The target is the DUF732 domain-containing protein from Roseofilum.

Target sequence: MNQSVSFDDFLPTLLTPVESQAYQAIGQEQALELGQQTCSALNSGQTLEEHVRNVAQQLVSDGITEEQAQAIGGLSGKVIVAAVATLCPQHTTQLQQLELPLR

Starting nanobody, numbered sequentially along its chain: DVQLVESGGGLVQPGGSLRLSCAYSGSIDSPLSVDWYRQAPGKERELVAGILMLEVVNADSTNYADSVKGRFTISRDSAKNTVYLQMNSLKPEDTAVYYCNAYVIVSNTLREYWGQGTQVTVSS

This is the structural model for those sequences.
């Protein structure tokens, strides 16, 4: 029988090795808290696009390498995806409409 | 009723290539992500490669186990509802049953689905 998937089970399946290192560094509890903050923002009326932009702005910081910035940014994006998919699925239509201009 | 069907396995010599296909059906929406796992006799099932079917800011949509990086490539053709695993430079240690695994949002619930597997044998 197929069962619902938890945040802690889904998130690791999305991560590259570098993102997995960042995940290990912050830990499961912190990652879940960040995911819950995503759902709180969406429940309060913020769009997913606005939330992604706000998270990207928060990641701009001095003193980190380009590799660290990519790992933290990649992890953050996947935390957002996993949170919407598992913690606040009422917002999942925004995931399917979040097509990036990278195409 | 989501179904995943793997194909493309077979017997191949070391150094050869195979392309596996995972066809998904039974849902209007594409999977959120698709992964390939493999399991050799007497070993634990291991993640080989995965693809996130969404564009994610500042993130690679694909991920690979270190043992296959540079040799295997995961890709998608959404028009055909299919995800591929191109396997090049195959080695005897790549011998395993390969499974397609997908996470699909069905009725606002993320669900996990598995195919039945396809055998890949790399032997002289």
């Amino acid at each position: 029988m197929n069962q619902s998937v938890s945040f802690d089970d889904f998130l690791p399946t999305l991560l590259t090795p570098v993102e997995s290192q960042a995940y290990q560094a912050i830990g499961q509890e912190q990652a879940l808290e960040l995911g819950q903050q995503t759902c709180s923002a969406l429940n309060s009326g913020q769009t997913l696009e606005e939330h992604v932009r706000n998270v990207a702005q928060q990641l701009v910081s001095d003193g980190i390498t380009e590799e660290q910035a990519q790992a933290i940014g990649g992890l953050s994006g996947k935390v957002i995806v996993a949170a919407v998919a598992t913690l606040c699925p009422q917002h999942t239509t925004q995931l399917q409409q979040l097509e990036l201009p990278l195409r | 009723d989501v179904q995943l069907v793997e194909s493309g396995g077979g017997l191949v010599q070391p150094g050869g290539s195979l392309r596996l296909s995972c066809a998904y059906s039974g849902s209007i929406d594409s999977p959120l992500s698709v992964d390939w796992y493999r399991q050799a006799p007497g070993k634990e099932r291991e993640l080989v490669a995965g693809i996130l079917m969404l564009e994610v800011v500042n993130a690679d949509s694909t991920n690979y186990a270190d043992s296959v990086k540079g040799r295997f490539t995961i890709s998608r053709d959404s028009a055909k509802n299919t995800v591929y695993l191109q396997m090049n430079s195959l080695k005897p240690e790549d011998t395993a049953v390969y499974y397609c695994n997908a996470y699909v949002i069905v009725s606002n619930t993320l669900r996990e689905y598995w195919g039945q597997g396809t055998q890949v044998t790399v032997s002289s």

None of these binders has been made or tested, so every structure and binding effect here is a prediction.

## Positions 33, 52 and 103

Would changing the binder's serine 33 to tyrosine, leucine 52 to lysine and tyrosine 103 to glycine leave binding unaffected?

No, predicted binding drops sharply, and no reliable complex emerges. Glycine removes the ring that rests on target Val5, Phe10 and Thr13, while the other substitutions put bulk and charge near target Leu14. Any of these could be responsible.

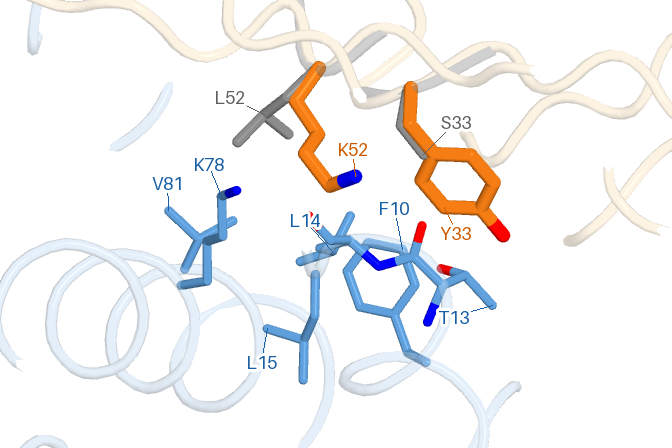
Leucine 52 to lysine and serine 33 to tyrosine, overlaid on the earlier pose, with old side chains gray, new ones orange and target residues including Phe10 and Leu14 blue. Throughout, dashed lines are the polar contacts of just the one model drawn; the discussion ignores those that don't recur across predictions.

## Positions 54 and 55

Is the interaction likely to be reinforced by leucine 54 to histidine and glutamate 55 to histidine?

No, it is predicted to be badly undermined. Binder Leu54 packs against target Leu95, which the more polar histidine only grazes, and position 55 loses its salt bridge to target Arg103.

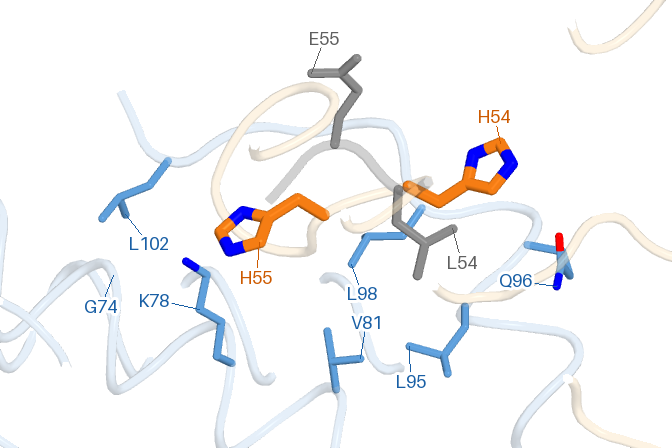
Leucine 54 and glutamate 55 to histidine, near target Leu95 and Gln96.

## Positions 32 and 55

How does a variant with leucine 32 to isoleucine and glutamate 55 to lysine compare with the starting design?

It is predicted to perform about equally and is not kept. Binder Ile32 holds target Phe10 but releases Val81, and Lys55 cannot pair with target Arg103. The binder shifts, and new contacts, including a hydrogen bond from its Asn63 to the target's Leu15 backbone, may compensate.

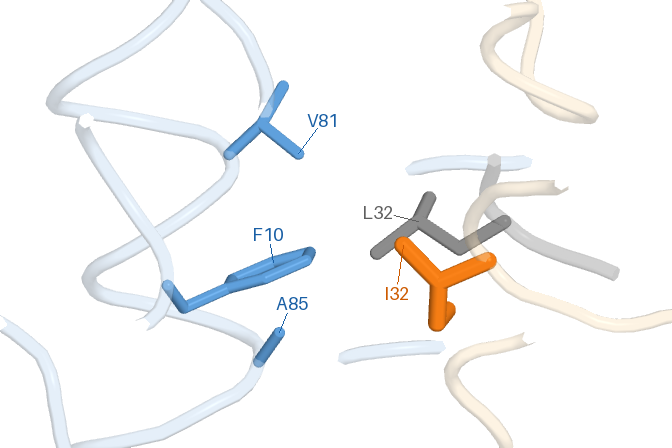
Leucine 32 to isoleucine, near target Phe10 and Val81.

## Positions 52, 56 and 105

What is the verdict on leucine 52 to valine, valine 56 to proline and isoleucine 105 to phenylalanine?

Strongly detrimental, by prediction. Binder Phe105 reaches beyond target Thr92 to Ala85 and Leu95, but Pro56 gives up target Gly77 and Val81, and the pose moves. Proline's rigid backbone may distort the loop.

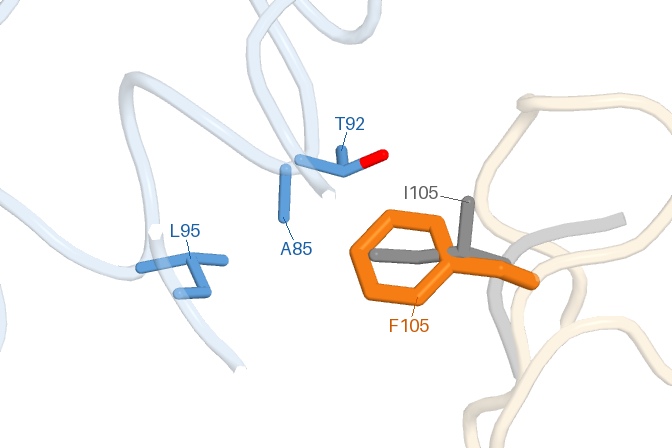
Isoleucine 105 to phenylalanine, near target Ala85, Thr92 and Leu95.

## Positions 54, 58 and 105

Is binding increased, decreased or unchanged by leucine 54 to valine, asparagine 58 to phenylalanine and isoleucine 105 to methionine?

Predicted binding is increased, and this becomes the working design. Binder Asn58 meets only target Gly73, whereas Phe58 also covers Ala56 and Leu59 on the target's helices. Val54 adds target Val81, and Met105 adds target Ala85 and Pro89. Burying more nonpolar surface probably helps, though no substitution can be singled out.

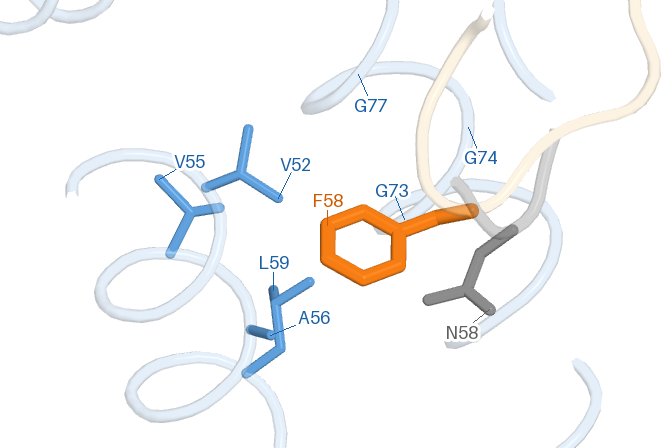
Asparagine 58 to phenylalanine, near target Ala56, Leu59 and Gly73.

## Positions 32 and 108

Where does a variant with leucine 32 to valine and asparagine 108 to tyrosine land relative to the working design?

Above it in the predictions, so both substitutions stay. Binder Val32 retains target Phe10, while the larger Tyr108 extends from target Pro89 to Gln90. A new backbone hydrogen bond between binder Glu55 and target Leu95 may also contribute.

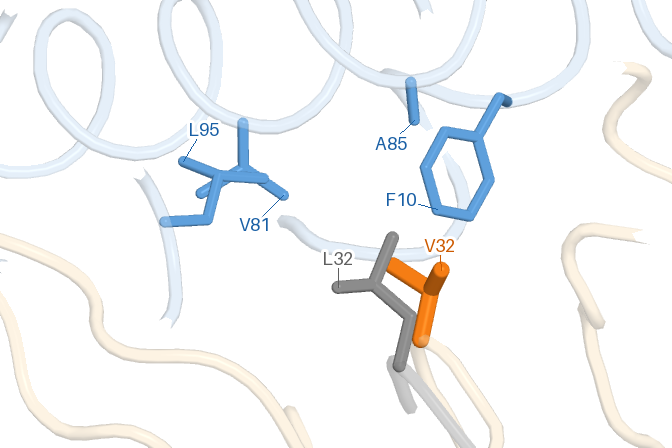
Leucine 32 to valine, near target Phe10 and Val81.

## Positions 52, 55 and 103

Is it true that leucine 52 to glycine, glutamate 55 to threonine and tyrosine 103 to asparagine would leave binding unaffected?

No, computed binding falls steeply, leaving no dependable pose. In the working design, Leu52 lies against target Leu14 and Lys78, Glu55 against target Leu98, and Tyr103 against the patch around target Phe10. Smaller side chains probably leave these surfaces uncovered.

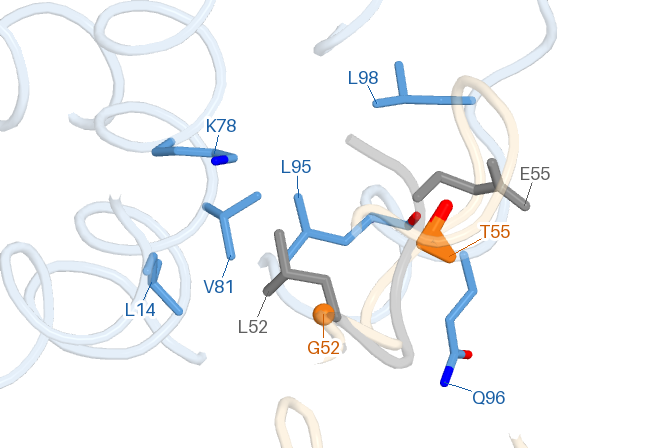
Glutamate 55 to threonine and leucine 52 to glycine, overlaid on the earlier pose near target Leu14, Lys78 and Leu95.

## Positions 30, 55 and 57

Are serine 30 to leucine, glutamate 55 to lysine and valine 57 to phenylalanine likely to reinforce the interaction?

Yes, the modelled interaction strengthens, and all three join the working design. Binder Leu30 reaches target Thr92 and Gln96, where serine has no lasting contact. Phe57 keeps target Val52 and trades Leu98 for a hydrophobic cluster of Leu48, Ile80 and Val81. Lys55 forms a salt bridge with target Glu49 and a hydrogen bond to the target's Gln94 backbone. The earlier lysine variant has neither, so these bonds seem to depend on the surrounding residues.

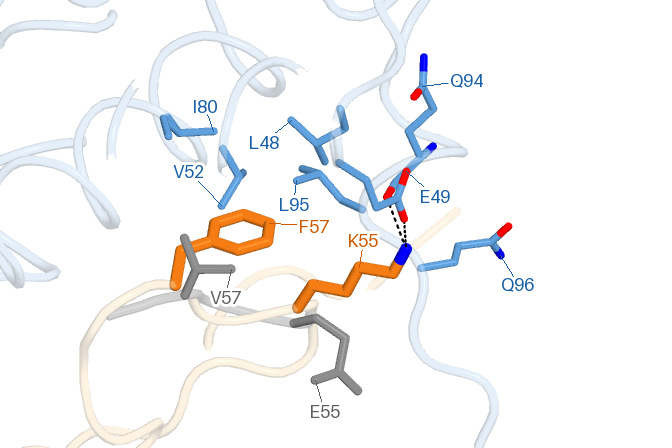
Valine 57 to phenylalanine and glutamate 55 to lysine, near target Leu48, Glu49, Ile80 and Gln94.

## Positions 30, 58 and 108

How does the binder fare with leucine 30 to arginine, phenylalanine 58 to isoleucine and tyrosine 108 to tryptophan?

It is expected to underperform the working design by a wide margin. Binder Arg30 loses target Thr92 and Gln96, and Ile58 merely skims the helices that phenylalanine covers. Trp108 meets the same target residues as tyrosine, offering no evident compensation.

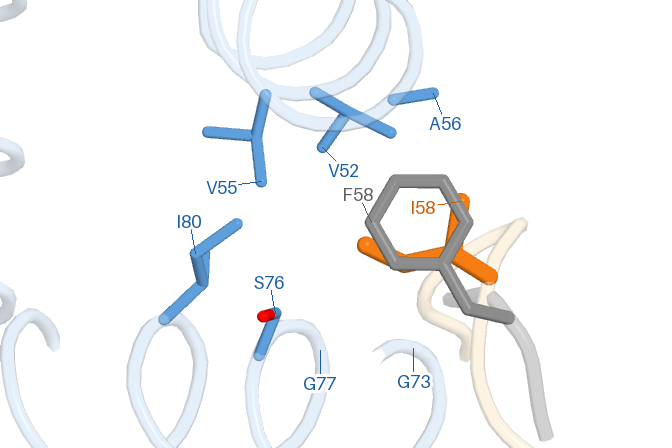
Phenylalanine 58 to isoleucine, near target Ala56, Gly73 and Gly77.

## Positions 57, 108 and 109

What is the verdict on phenylalanine 57 to leucine, tyrosine 108 to glycine and threonine 109 to valine?

Detrimental to predicted binding. Binder Leu57 retains only target Val52, and Gly108 has no ring to lay over target Pro89 and Gln90. Val109 still meets target Ser4, making the lost rings the likelier cause.

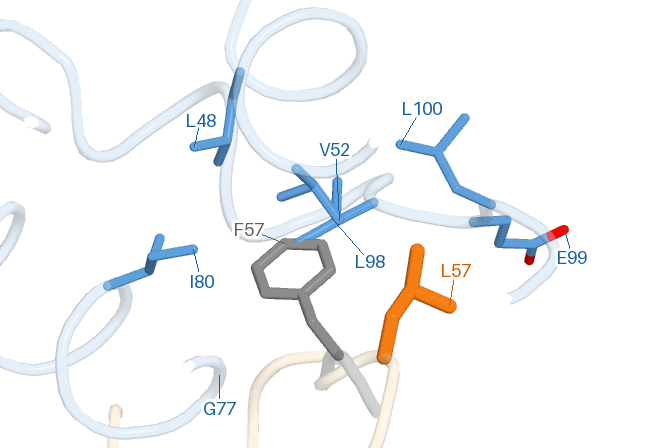
Phenylalanine 57 to leucine, near target Leu48, Val52 and Ile80.

## Positions 58 and 112

Does binding rise, fall or hold with phenylalanine 58 to asparagine and glutamate 112 to arginine?

It is predicted to fall. Binder Asn58 makes a backbone hydrogen bond with target Gly74, apparently a poor exchange for the ring's broad nonpolar contact. Position 112 only brushes the target's N-terminal stretch with either charge.

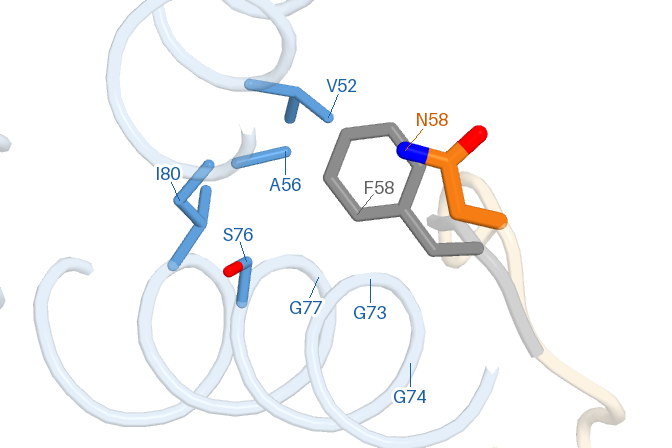
Phenylalanine 58 to asparagine, near target Ala56, Gly73 and Gly74.

## Positions 32, 57 and 58

Where do valine 32 to tyrosine, phenylalanine 57 to leucine and phenylalanine 58 to tyrosine put the binder?

Below the working design, as modelled. Binder Tyr32 gains packing and a hydrogen bond to target Thr92, but Leu57 loses target Ile80 and Val81. Tyr58 leaves target Val55, Ala56, Leu59 and Gly77, perhaps because its hydroxyl suits that nonpolar surface poorly.

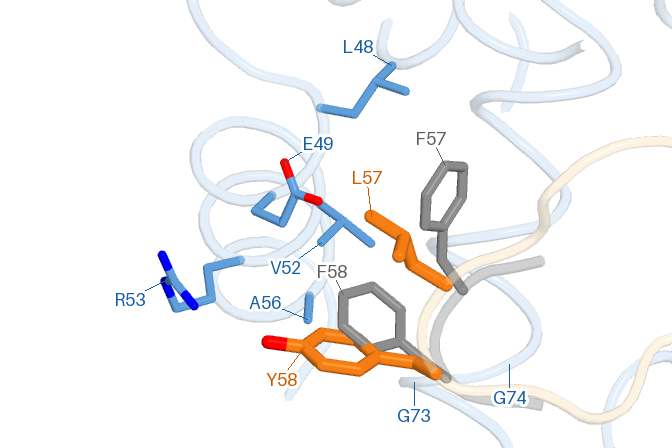
Phenylalanine 58 to tyrosine and phenylalanine 57 to leucine, near target Leu48, Val52 and Arg53.

## Positions 35, 110 and 111

Would binding be unaffected by aspartate 35 to tryptophan, leucine 110 to tyrosine and arginine 111 to asparagine?

No, a large drop is predicted, with no trustworthy pose. Binder Leu110 pairs its backbone with target Val5 and nestles among target Phe10, Ala85 and Thr86, where tyrosine may not fit. Binder Asp35 and Arg111 hardly reach the target, though tryptophan could crowd its neighbors.

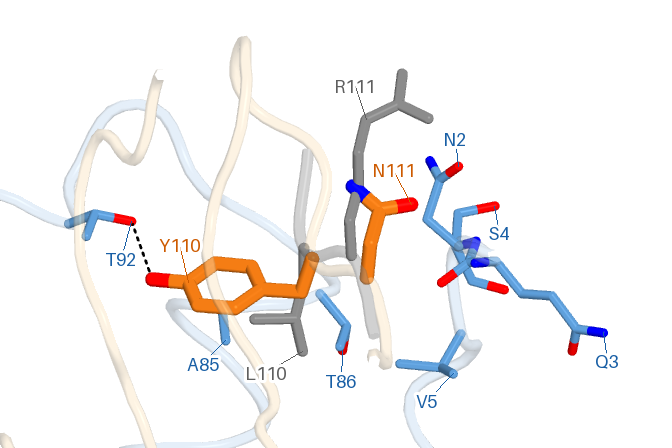
Leucine 110 to tyrosine and arginine 111 to asparagine, near target Val5, Ala85 and Thr86.

## Positions 32, 52 and 54

Is the interaction likely to gain from valine 32 to lysine, leucine 52 to tyrosine and valine 54 to isoleucine?

No, it is expected to weaken greatly, and the binder cannot be placed reliably. Lysine brings charge toward target Phe10, while the other substitutions add bulk near target Leu14 and Val81. Without a pose, the cause remains uncertain.

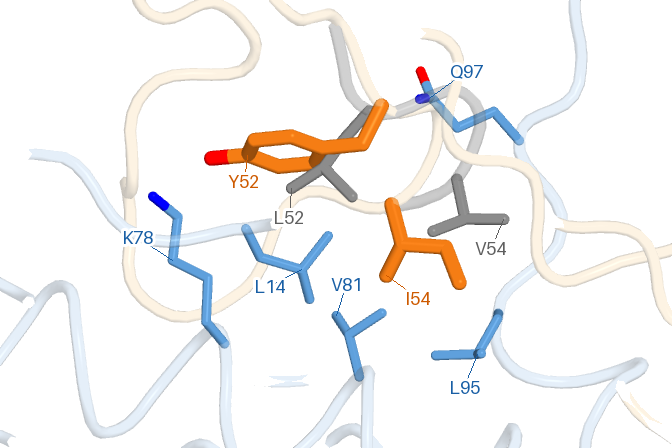
Valine 54 to isoleucine and leucine 52 to tyrosine, overlaid on the earlier pose near target Leu14, Val81 and Leu95.

## Positions 52, 58 and 111

How does a variant with leucine 52 to arginine, phenylalanine 58 to leucine and arginine 111 to threonine compare?

It is predicted to trail the working design. Binder Arg52 hydrogen-bonds to the backbone of target Thr13 and Leu14, and Thr111 meets target Asn2. However, Leu58 retains only target Gly73 and binder Lys55 loses its hydrogen bonds to the target backbone, which may outweigh those gains.

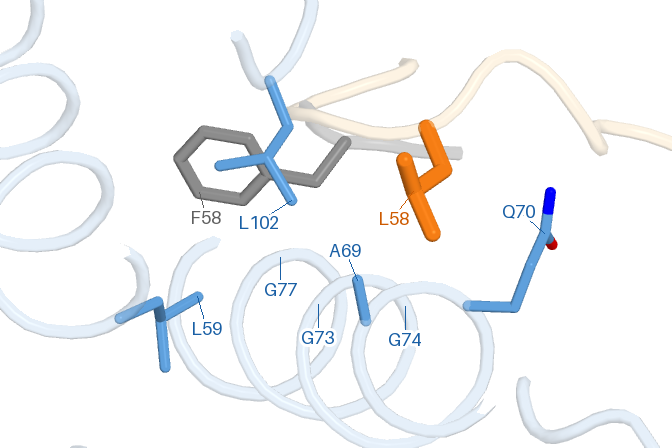
Phenylalanine 58 to leucine, near target Leu59, Gly73 and Gly77.

## Positions 53 and 57

What is the verdict on methionine 53 to leucine and phenylalanine 57 to leucine?

Detrimental, according to the prediction. Binder position 53 has little contact either way. Leu57 leaves target Leu48, Ile80 and Val81 for the surface around target Ala56, and binder Lys55 again loses hydrogen bonds. The ring may help hold this loop in place.

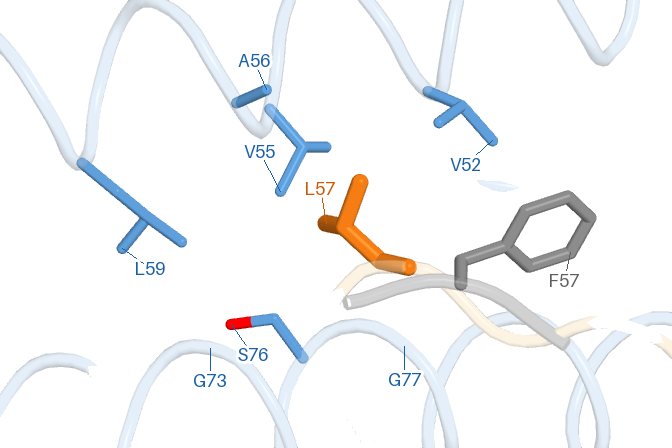
Phenylalanine 57 to leucine, near target Val52, Ala56 and Gly77.

## The resulting design

Which design comes out best?

The working design that gains Leu30, Lys55 and Phe57 on top of Val32, Val54, Phe58, Met105 and Tyr108. It is predicted to bind far better than the start, with a confidently modelled interface.

Final sequence: DVQLVESGGGLVQPGGSLRLSCAYSGSIDLPVSVDWYRQAPGKERELVAGILMVKVFFADSTNYADSVKGRFTISRDSAKNTVYLQMNSLKPEDTAVYYCNAYVMVSYTLREYWGQGTQVTVSS

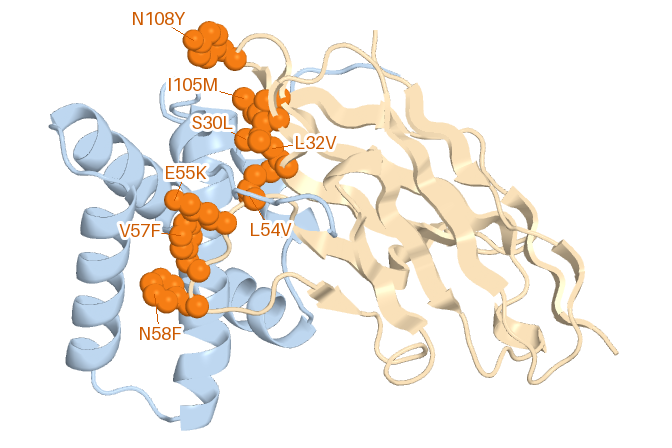
The final complex, with the target pale blue, the binder pale orange and side chains that differ from the start as orange spheres.

What does this target want from a binder?

The predictions favor nonpolar coverage of its helices, with phenylalanine at binder positions 57 and 58. They also favor Tyr103 and Leu110 around target Val5 and Phe10, Tyr108 over target Pro89, and moderately sized hydrophobic side chains at 30, 32, 52, 54 and 105. In that setting, binder Lys55 can link target Glu49 with the backbone at Gln94 and Leu95.

They disfavor replacing either phenylalanine, even with leucine, as well as shrinking Tyr103, enlarging Leu110, placing proline at 56, or adding charge at 30, 32 or 52. Because every variant combines substitutions, each of these preferences is an inference.